# Editing a helical minibinder against a bacterial DUF5615 protein

This site on a bacterial DUF5615 domain-containing protein poses a problem of mixed chemistry. Several arginines surround a tryptophan and a short loop with acidic side chains, so a binder has to accommodate both signs of charge, an aromatic ring and exposed backbone on one surface. Nothing here is measured: all structures and outcomes are computed predictions.

Target sequence: MRIFLDECIDWRLLRDIVGHDVKTARQMGWATIKNGELLVLAARSFDVFVTVDRNLSFQNSIGALQIAVIVLRAKSNRLSDLRPLVPGLLVLLETARPGEVLEVAAPG

Starting binder, a 94-residue minibinder: GIKEAVEKLKEIMKEVIERLKRELGAEYDAVAEMQLNNARLDKGDEAEEAESEEELREILRDFAEDILRMTEMGYIPMSREKLKELLEEIIGLQ

In the starting model, the binder's helix 2 runs past the target's E7 to D10 loop and on to its R12, N77 and R78. Helix 3 and the loop after it gather around the target's W11. Each round edits the incumbent, meaning the best design so far, and is judged against it. Edited residues always belong to the binder.

## Round 1: Q35->L + N38->Q + D45->N

For the Q35->L + N38->Q + D45->N variant, predicted affinity for the target falls sharply relative to the incumbent. All three positions are in helix 2. Q35 hydrogen-bonds to the target backbone at E7, I9 and W11, N38 hydrogen-bonds to the target's N77, and D45 forms a salt bridge with its R78.

Leucine has no side-chain hydrogen bonds to offer, glutamine moves the amide outward, and asparagine drops the charge. Any of these could matter. The variant cannot be placed reliably on the target, so we have no new contacts to inspect.

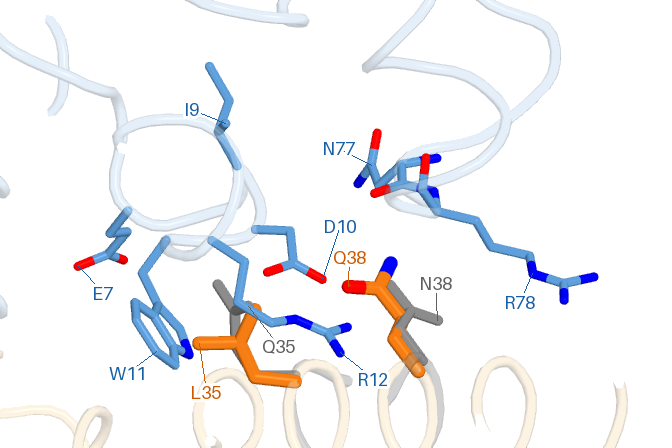
Q35->L and N38->Q near the target's D10, W11, N77 and R78, with old side chains in gray, new ones in orange and target residues in blue. Throughout, dashed lines are the polar contacts of just the one model drawn; the text goes by what most predictions agree on, which may be fewer bonds.

## Round 2: M34->Y

When M34->Y is modeled, the complex is destabilized. M34, in helix 2, rests against the target's C8, and with tyrosine the docking becomes uncertain. A rigid ring may fit poorly where a slender, flexible chain lay.

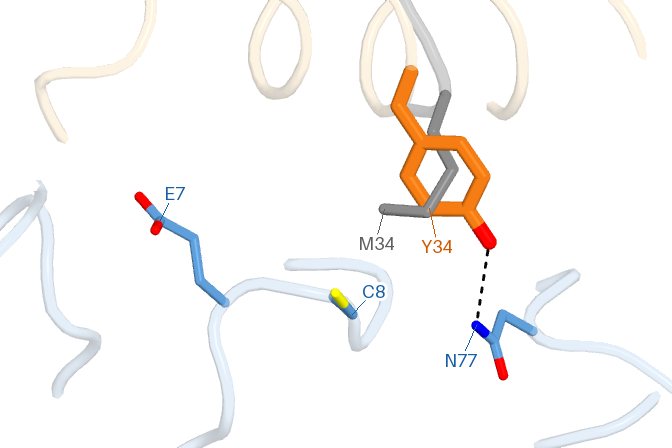
M34->Y beside the target's E7, C8 and N77.

## Round 3: M73->Y

Under M73->Y, computed affinity goes down. M73 reaches from helix 3 to the target's W11 and Q27, and the tyrosine variant finds no well-defined position. An aromatic partner for tryptophan sounds attractive, but methionine can bend along the indole, and I suspect that adaptability matters here.

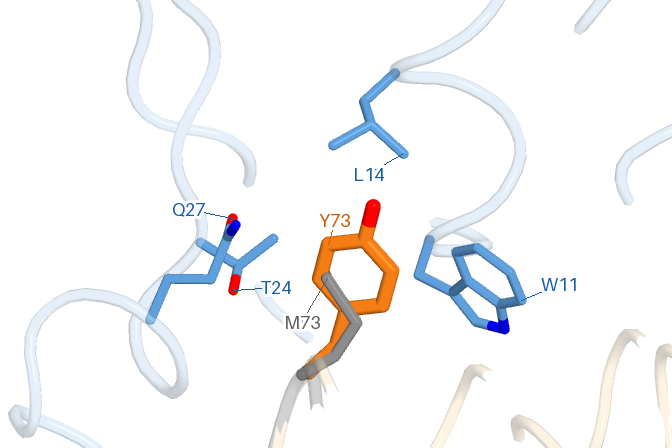
M73->Y with the target's W11, L14, T24 and Q27.

## Round 4: M13->L + Q35->L + M73->H

As far as predicted binding goes, M13->L + Q35->L + M73->H is strongly detrimental. M13, in helix 1, has no consistent contact with the target. The other edits remove the amide that bonds to the target backbone and put a polar ring where methionine met the target's W11. Those are the likelier culprits, but no dependable complex emerges and their effects cannot be separated.

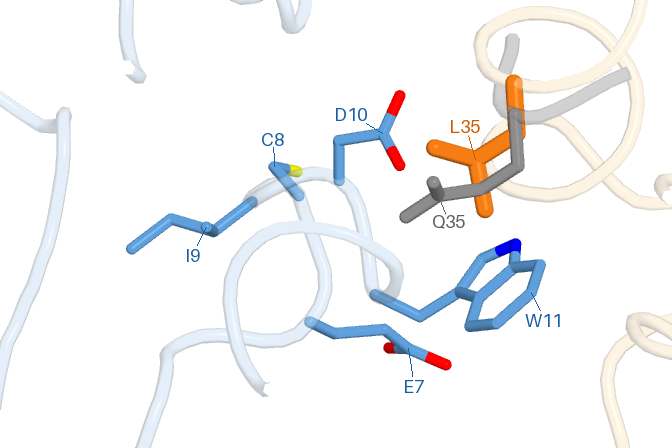
Q35->L against the target segment from E7 to W11.

## Round 5: D45->R

The D45->R variant is predicted to engage the target less strongly than the incumbent does. The aspartate pairs with the target's R78, so arginine puts a positive charge opposite another. The binding geometry is left unresolved, but a lost salt bridge and added repulsion make a natural explanation.

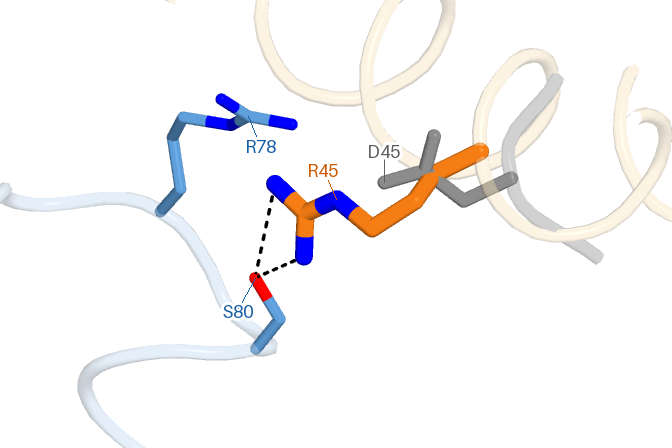
D45->R near the target's R78 and S80.

## Round 6: Q35->N + L41->S + G74->A

If Q35->N + L41->S + G74->A is engineered into this binder, the target is expected to find it a looser partner. Asparagine keeps the amide at 35 but shortens its reach toward the target backbone. Serine removes most of the helix 2 side chain that leans on the target's R78. Alanine restricts a loop position where glycine only grazes the target's R26. The model gives no trustworthy arrangement, and the blame stays shared.

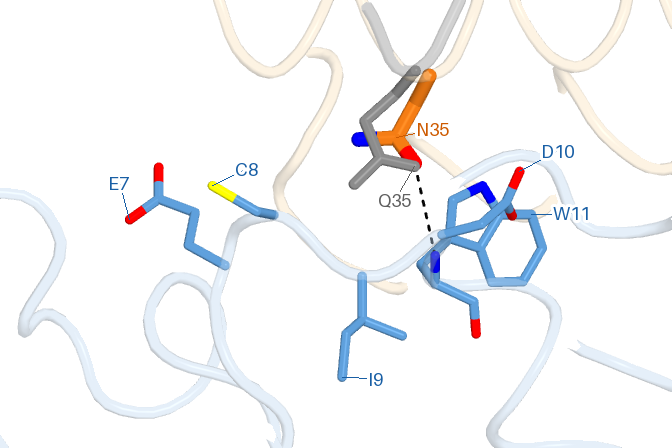
Q35->N alongside target residues E7 to W11.

## Round 7: M34->L

For the M34->L variant, modeled affinity falls relative to the incumbent. Leucine is a conservative substitute for the methionine against the target's C8, yet the docking again becomes uncertain. Taken with tyrosine, this suggests that hydrophobicity is not enough and that the spot suits an unbranched, flexible chain.

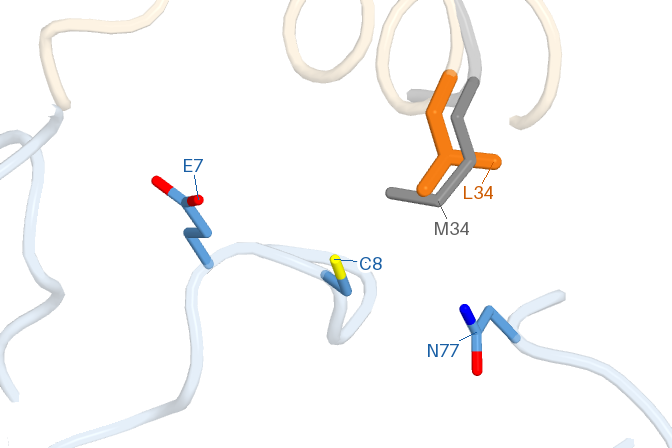
M34->L beside the target's E7, C8 and N77.

## Round 8: L24->G + L41->E + M73->Y

Modeling L24->G + L41->E + M73->Y destabilizes the complex. L24 makes no regular target contact, though glycine could loosen helix 1. Glutamate at 41 might in principle pair with the target's R78, but there is no credible placement in which to check. M73->Y already fares worse alone, so we learn little about its companions.

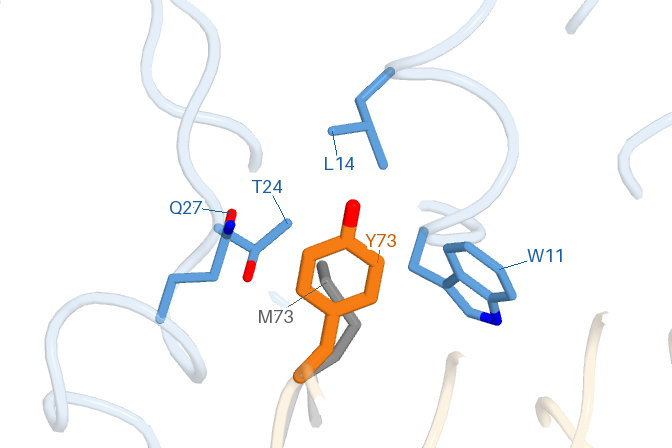
M73->Y near the target's W11, L14, T24 and Q27.

## Round 9: Q35->F + L41->F + D42->E

Under Q35->F + L41->F + D42->E, predicted affinity drops steeply. Rings replace both the backbone-binding amide and the leucine against the target's R78. D42, in helix 2, bridges the target's R12 and R78 while lying close to the like-charged D10, so even a longer acid could upset a delicate balance. Without a settled complex, these possibilities remain entangled.

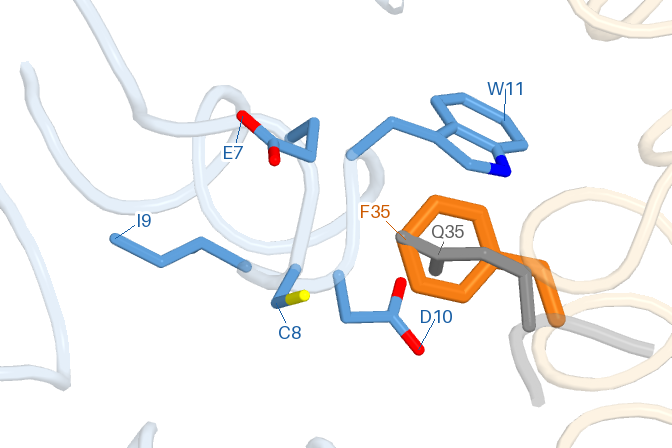
Q35->F with target residues E7 to W11.

## Round 10: M34->F + Q35->D + M70->F

For binding as computed, M34->F + Q35->D + M70->F is severely detrimental. Phenylalanines replace the methionines against the target's C8 and, from helix 3, its W11. Aspartate at 35 cannot donate hydrogen bonds as glutamine does, and it brings negative charge toward the target's E7 and D10. Each edit has a plausible cost, but the variant docks too uncertainly to distinguish them.

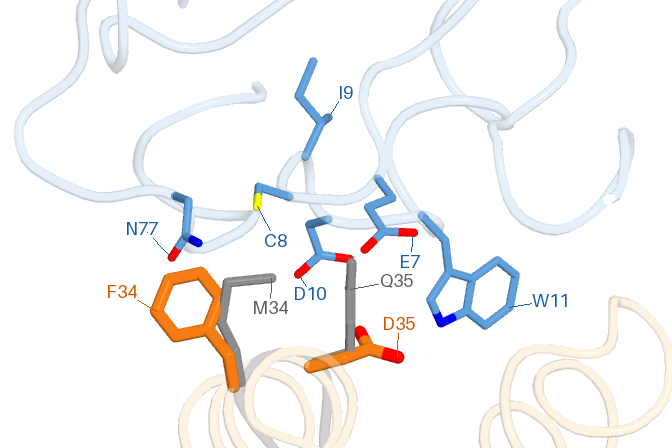
Q35->D and M34->F, laid onto the earlier design's pose, near the target's E7 to W11 and N77.

## Round 11: A30->P

The A30->P variant is predicted to engage the target more strongly than the incumbent does. Neither residue keeps a contact with the target, and the binder's V31 actually loses its contact with the target's R26, so the contacts do not explain the gain. Position 30 is at the start of helix 2, where proline is often comfortable and may steady the backbone. A30->P is carried forward.

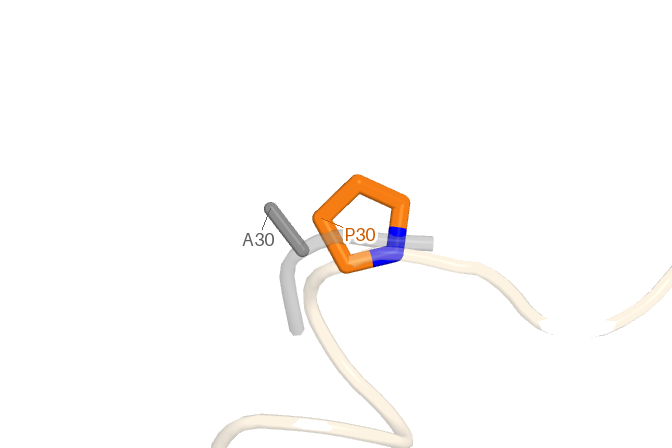
A30->P, with no target residue close enough to be drawn.

## Round 12: D66->Y

With D66->Y built in, the target is expected to find the binder a much looser partner. D66, in helix 3, lies against the target's W11 and forms a salt bridge with its R15. Tyrosine removes the charge and adds bulk, and the variant has no reliable placement. I infer that a compact acid suits this spot beside the arginine.

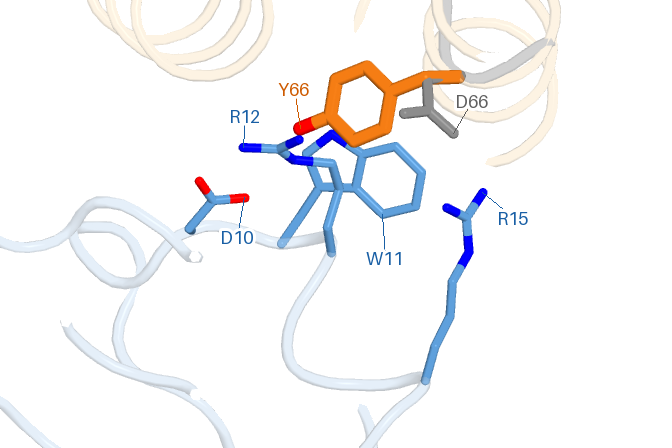
D66->Y, laid onto the earlier design's pose, with the target's D10, W11, R12 and R15.

## Round 13: L41->D

For the L41->D variant, computed affinity falls relative to the incumbent. Leucine lies against the target's R78, whereas aspartate only brushes it and forms no salt bridge. The binder's Q35 also loses the side-chain contact it has with the target's W11 in the incumbent. Arginine has a hydrocarbon stem as well as a charged tip, and a short acid seems a poor exchange for a well-fitted leucine.

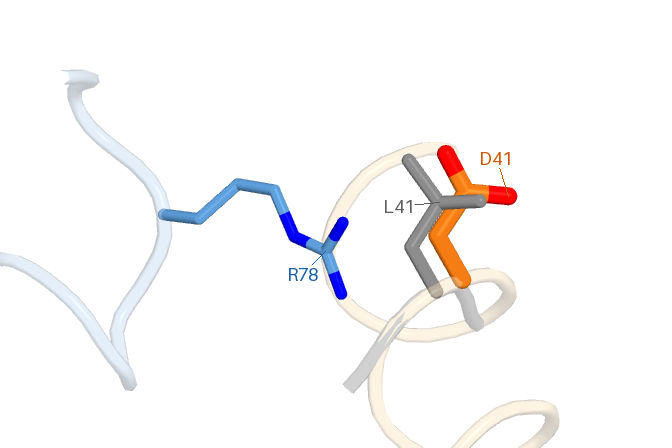
L41->D next to the target's R78.

## Round 14: R69->E

When R69->E is modeled, the complex is stabilized. R69, in helix 3, rests on the target's W11, and in the starting model it also lies near the like-charged R15. Glutamate keeps the tryptophan contact and adds a salt bridge to R15, although the binder's D66 no longer lies against W11.

Glutamate probably works because its methylenes can meet the ring while its carboxylate reaches the arginine. R69->E joins A30->P in the incumbent.

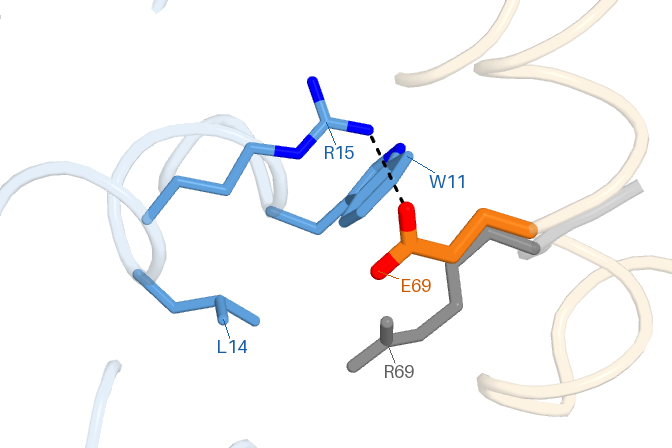
R69->E with the target's W11, L14 and R15.

## Round 15: E15->R + Q35->L + K43->Y

Under E15->R + Q35->L + K43->Y, modeled affinity goes down. Position 15, in helix 1, has no steady target contact either way. Tyrosine at 43, in helix 2, removes a positive charge near the target's R12 but makes only glancing contact with it.

This time we can see L35 in place: it still touches the target's D10 and W11, but the backbone hydrogen bonds are gone. Elsewhere, the binder's M34 leaves the target's C8, and its D42 loses the hydrogen bonds it now makes to the target's S80. The missing amide is a reasonable suspect, though not an isolated one.

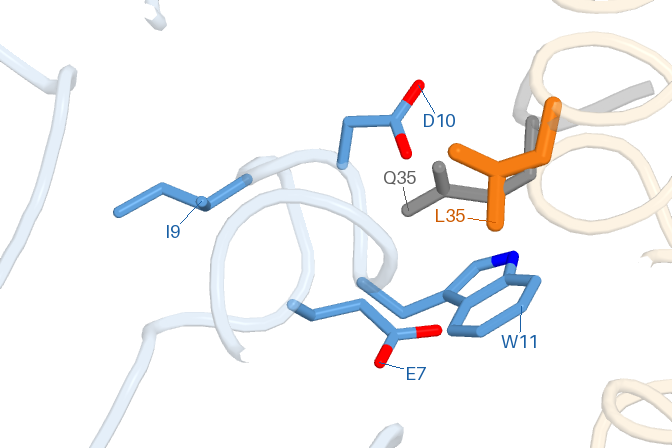
Q35->L with the target's E7, I9, D10 and W11.

## Round 16: E27->D

As far as predicted binding goes, E27->D is about neutral. Neither acid contacts the target consistently from this loop, and the charge is unchanged. The incumbent stays, with E27.

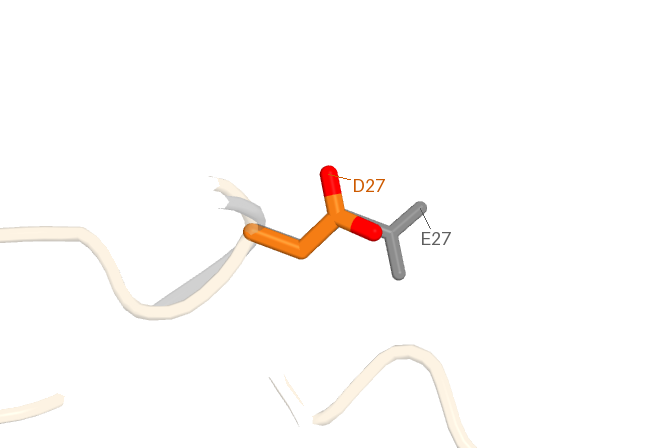
E27->D, with no target residue within drawing range.

## Round 17: T71->I

The T71->I variant is predicted to engage the target less strongly than the incumbent does. Neither side chain at this helix 3 position makes a lasting target contact, but the interface shifts. The binder's L41 gains a backbone hydrogen bond to the target's R78, while its Q35 loses contact with D10 and its D42 loses the bond to the S80 backbone. Altered packing within the binder could be responsible.

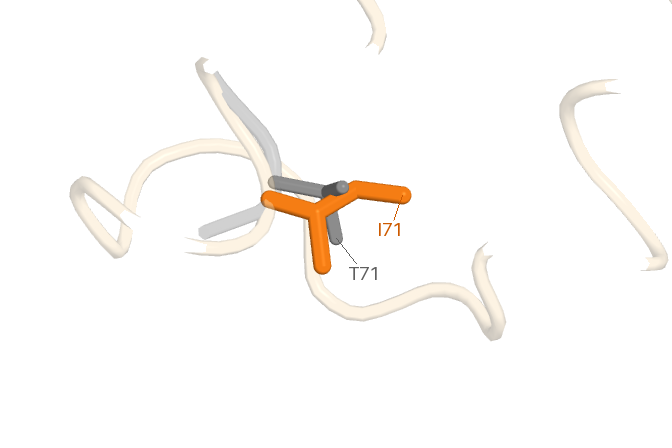
T71->I, with no target residue near enough to appear.

## Round 18: V31->I + K43->A + I67->V

If V31->I + K43->A + I67->V is engineered in, the target is expected to find the binder a tighter partner. Isoleucine, in helix 2, keeps valine's contact with the target's E7. Alanine removes the lysine charge near the target's R12, and the binder's D66 gains contact with that arginine. Position 67, in helix 3, has no steady target contact before or after.

Relief of repulsion is an appealing explanation, but K43->Y also removes that charge in a variant that fares worse, and no edit here is tested alone. All three are carried forward.

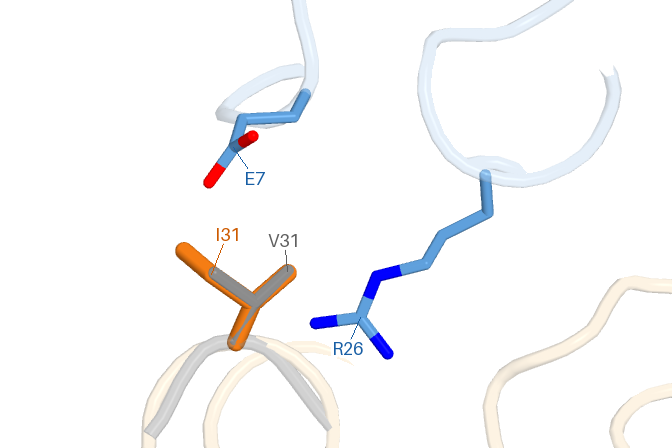
V31->I near the target's E7 and R26.

## The final design

The best design overall carries A30->P + V31->I + K43->A + I67->V + R69->E. It is predicted to bind far better than the start, and its interface is modeled with confidence.

Final sequence: GIKEAVEKLKEIMKEVIERLKRELGAEYDPIAEMQLNNARLDAGDEAEEAESEEELREILRDFAEDVLEMTEMGYIPMSREKLKELLEEIIGLQ

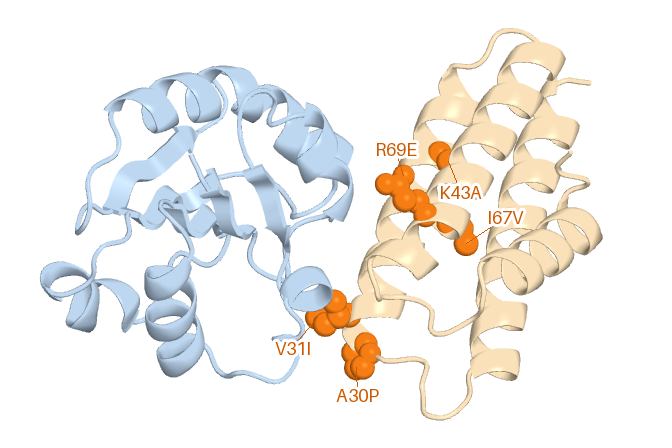
The whole final complex, with the target in pale blue, the binder in pale orange and side chains that differ from the start as orange spheres.

## What this target wants from a binder

The predictions favor acids placed to reach the target's arginines. In the final model, the binder's D29 pairs with R26, D42 with R12 and R78, D45 with R78, D66 with R12 and R15, and E69 with R15. Single edits support this at 45, 66 and 69. Mere proximity is not enough, since leucine outperforms aspartate at 41.

They also favor flexible nonpolar cover, with the binder's M34 against the target's C8 and its M70 and M73, joined by Y75, around W11. Among the polar contacts, the binder's Q35 bonds to the target backbone at I9 and W11, its N38 to N77, and its D42 to S80. Every variant that replaces Q35 fares worse, though always alongside other edits. Proline is favored at the start of helix 2.

The predictions argue against positive charge facing the arginines, rings at 34, 66 or 73, and even leucine at 34. They also argue against assuming that a position away from the target is free to change, as isoleucine at 71 shows.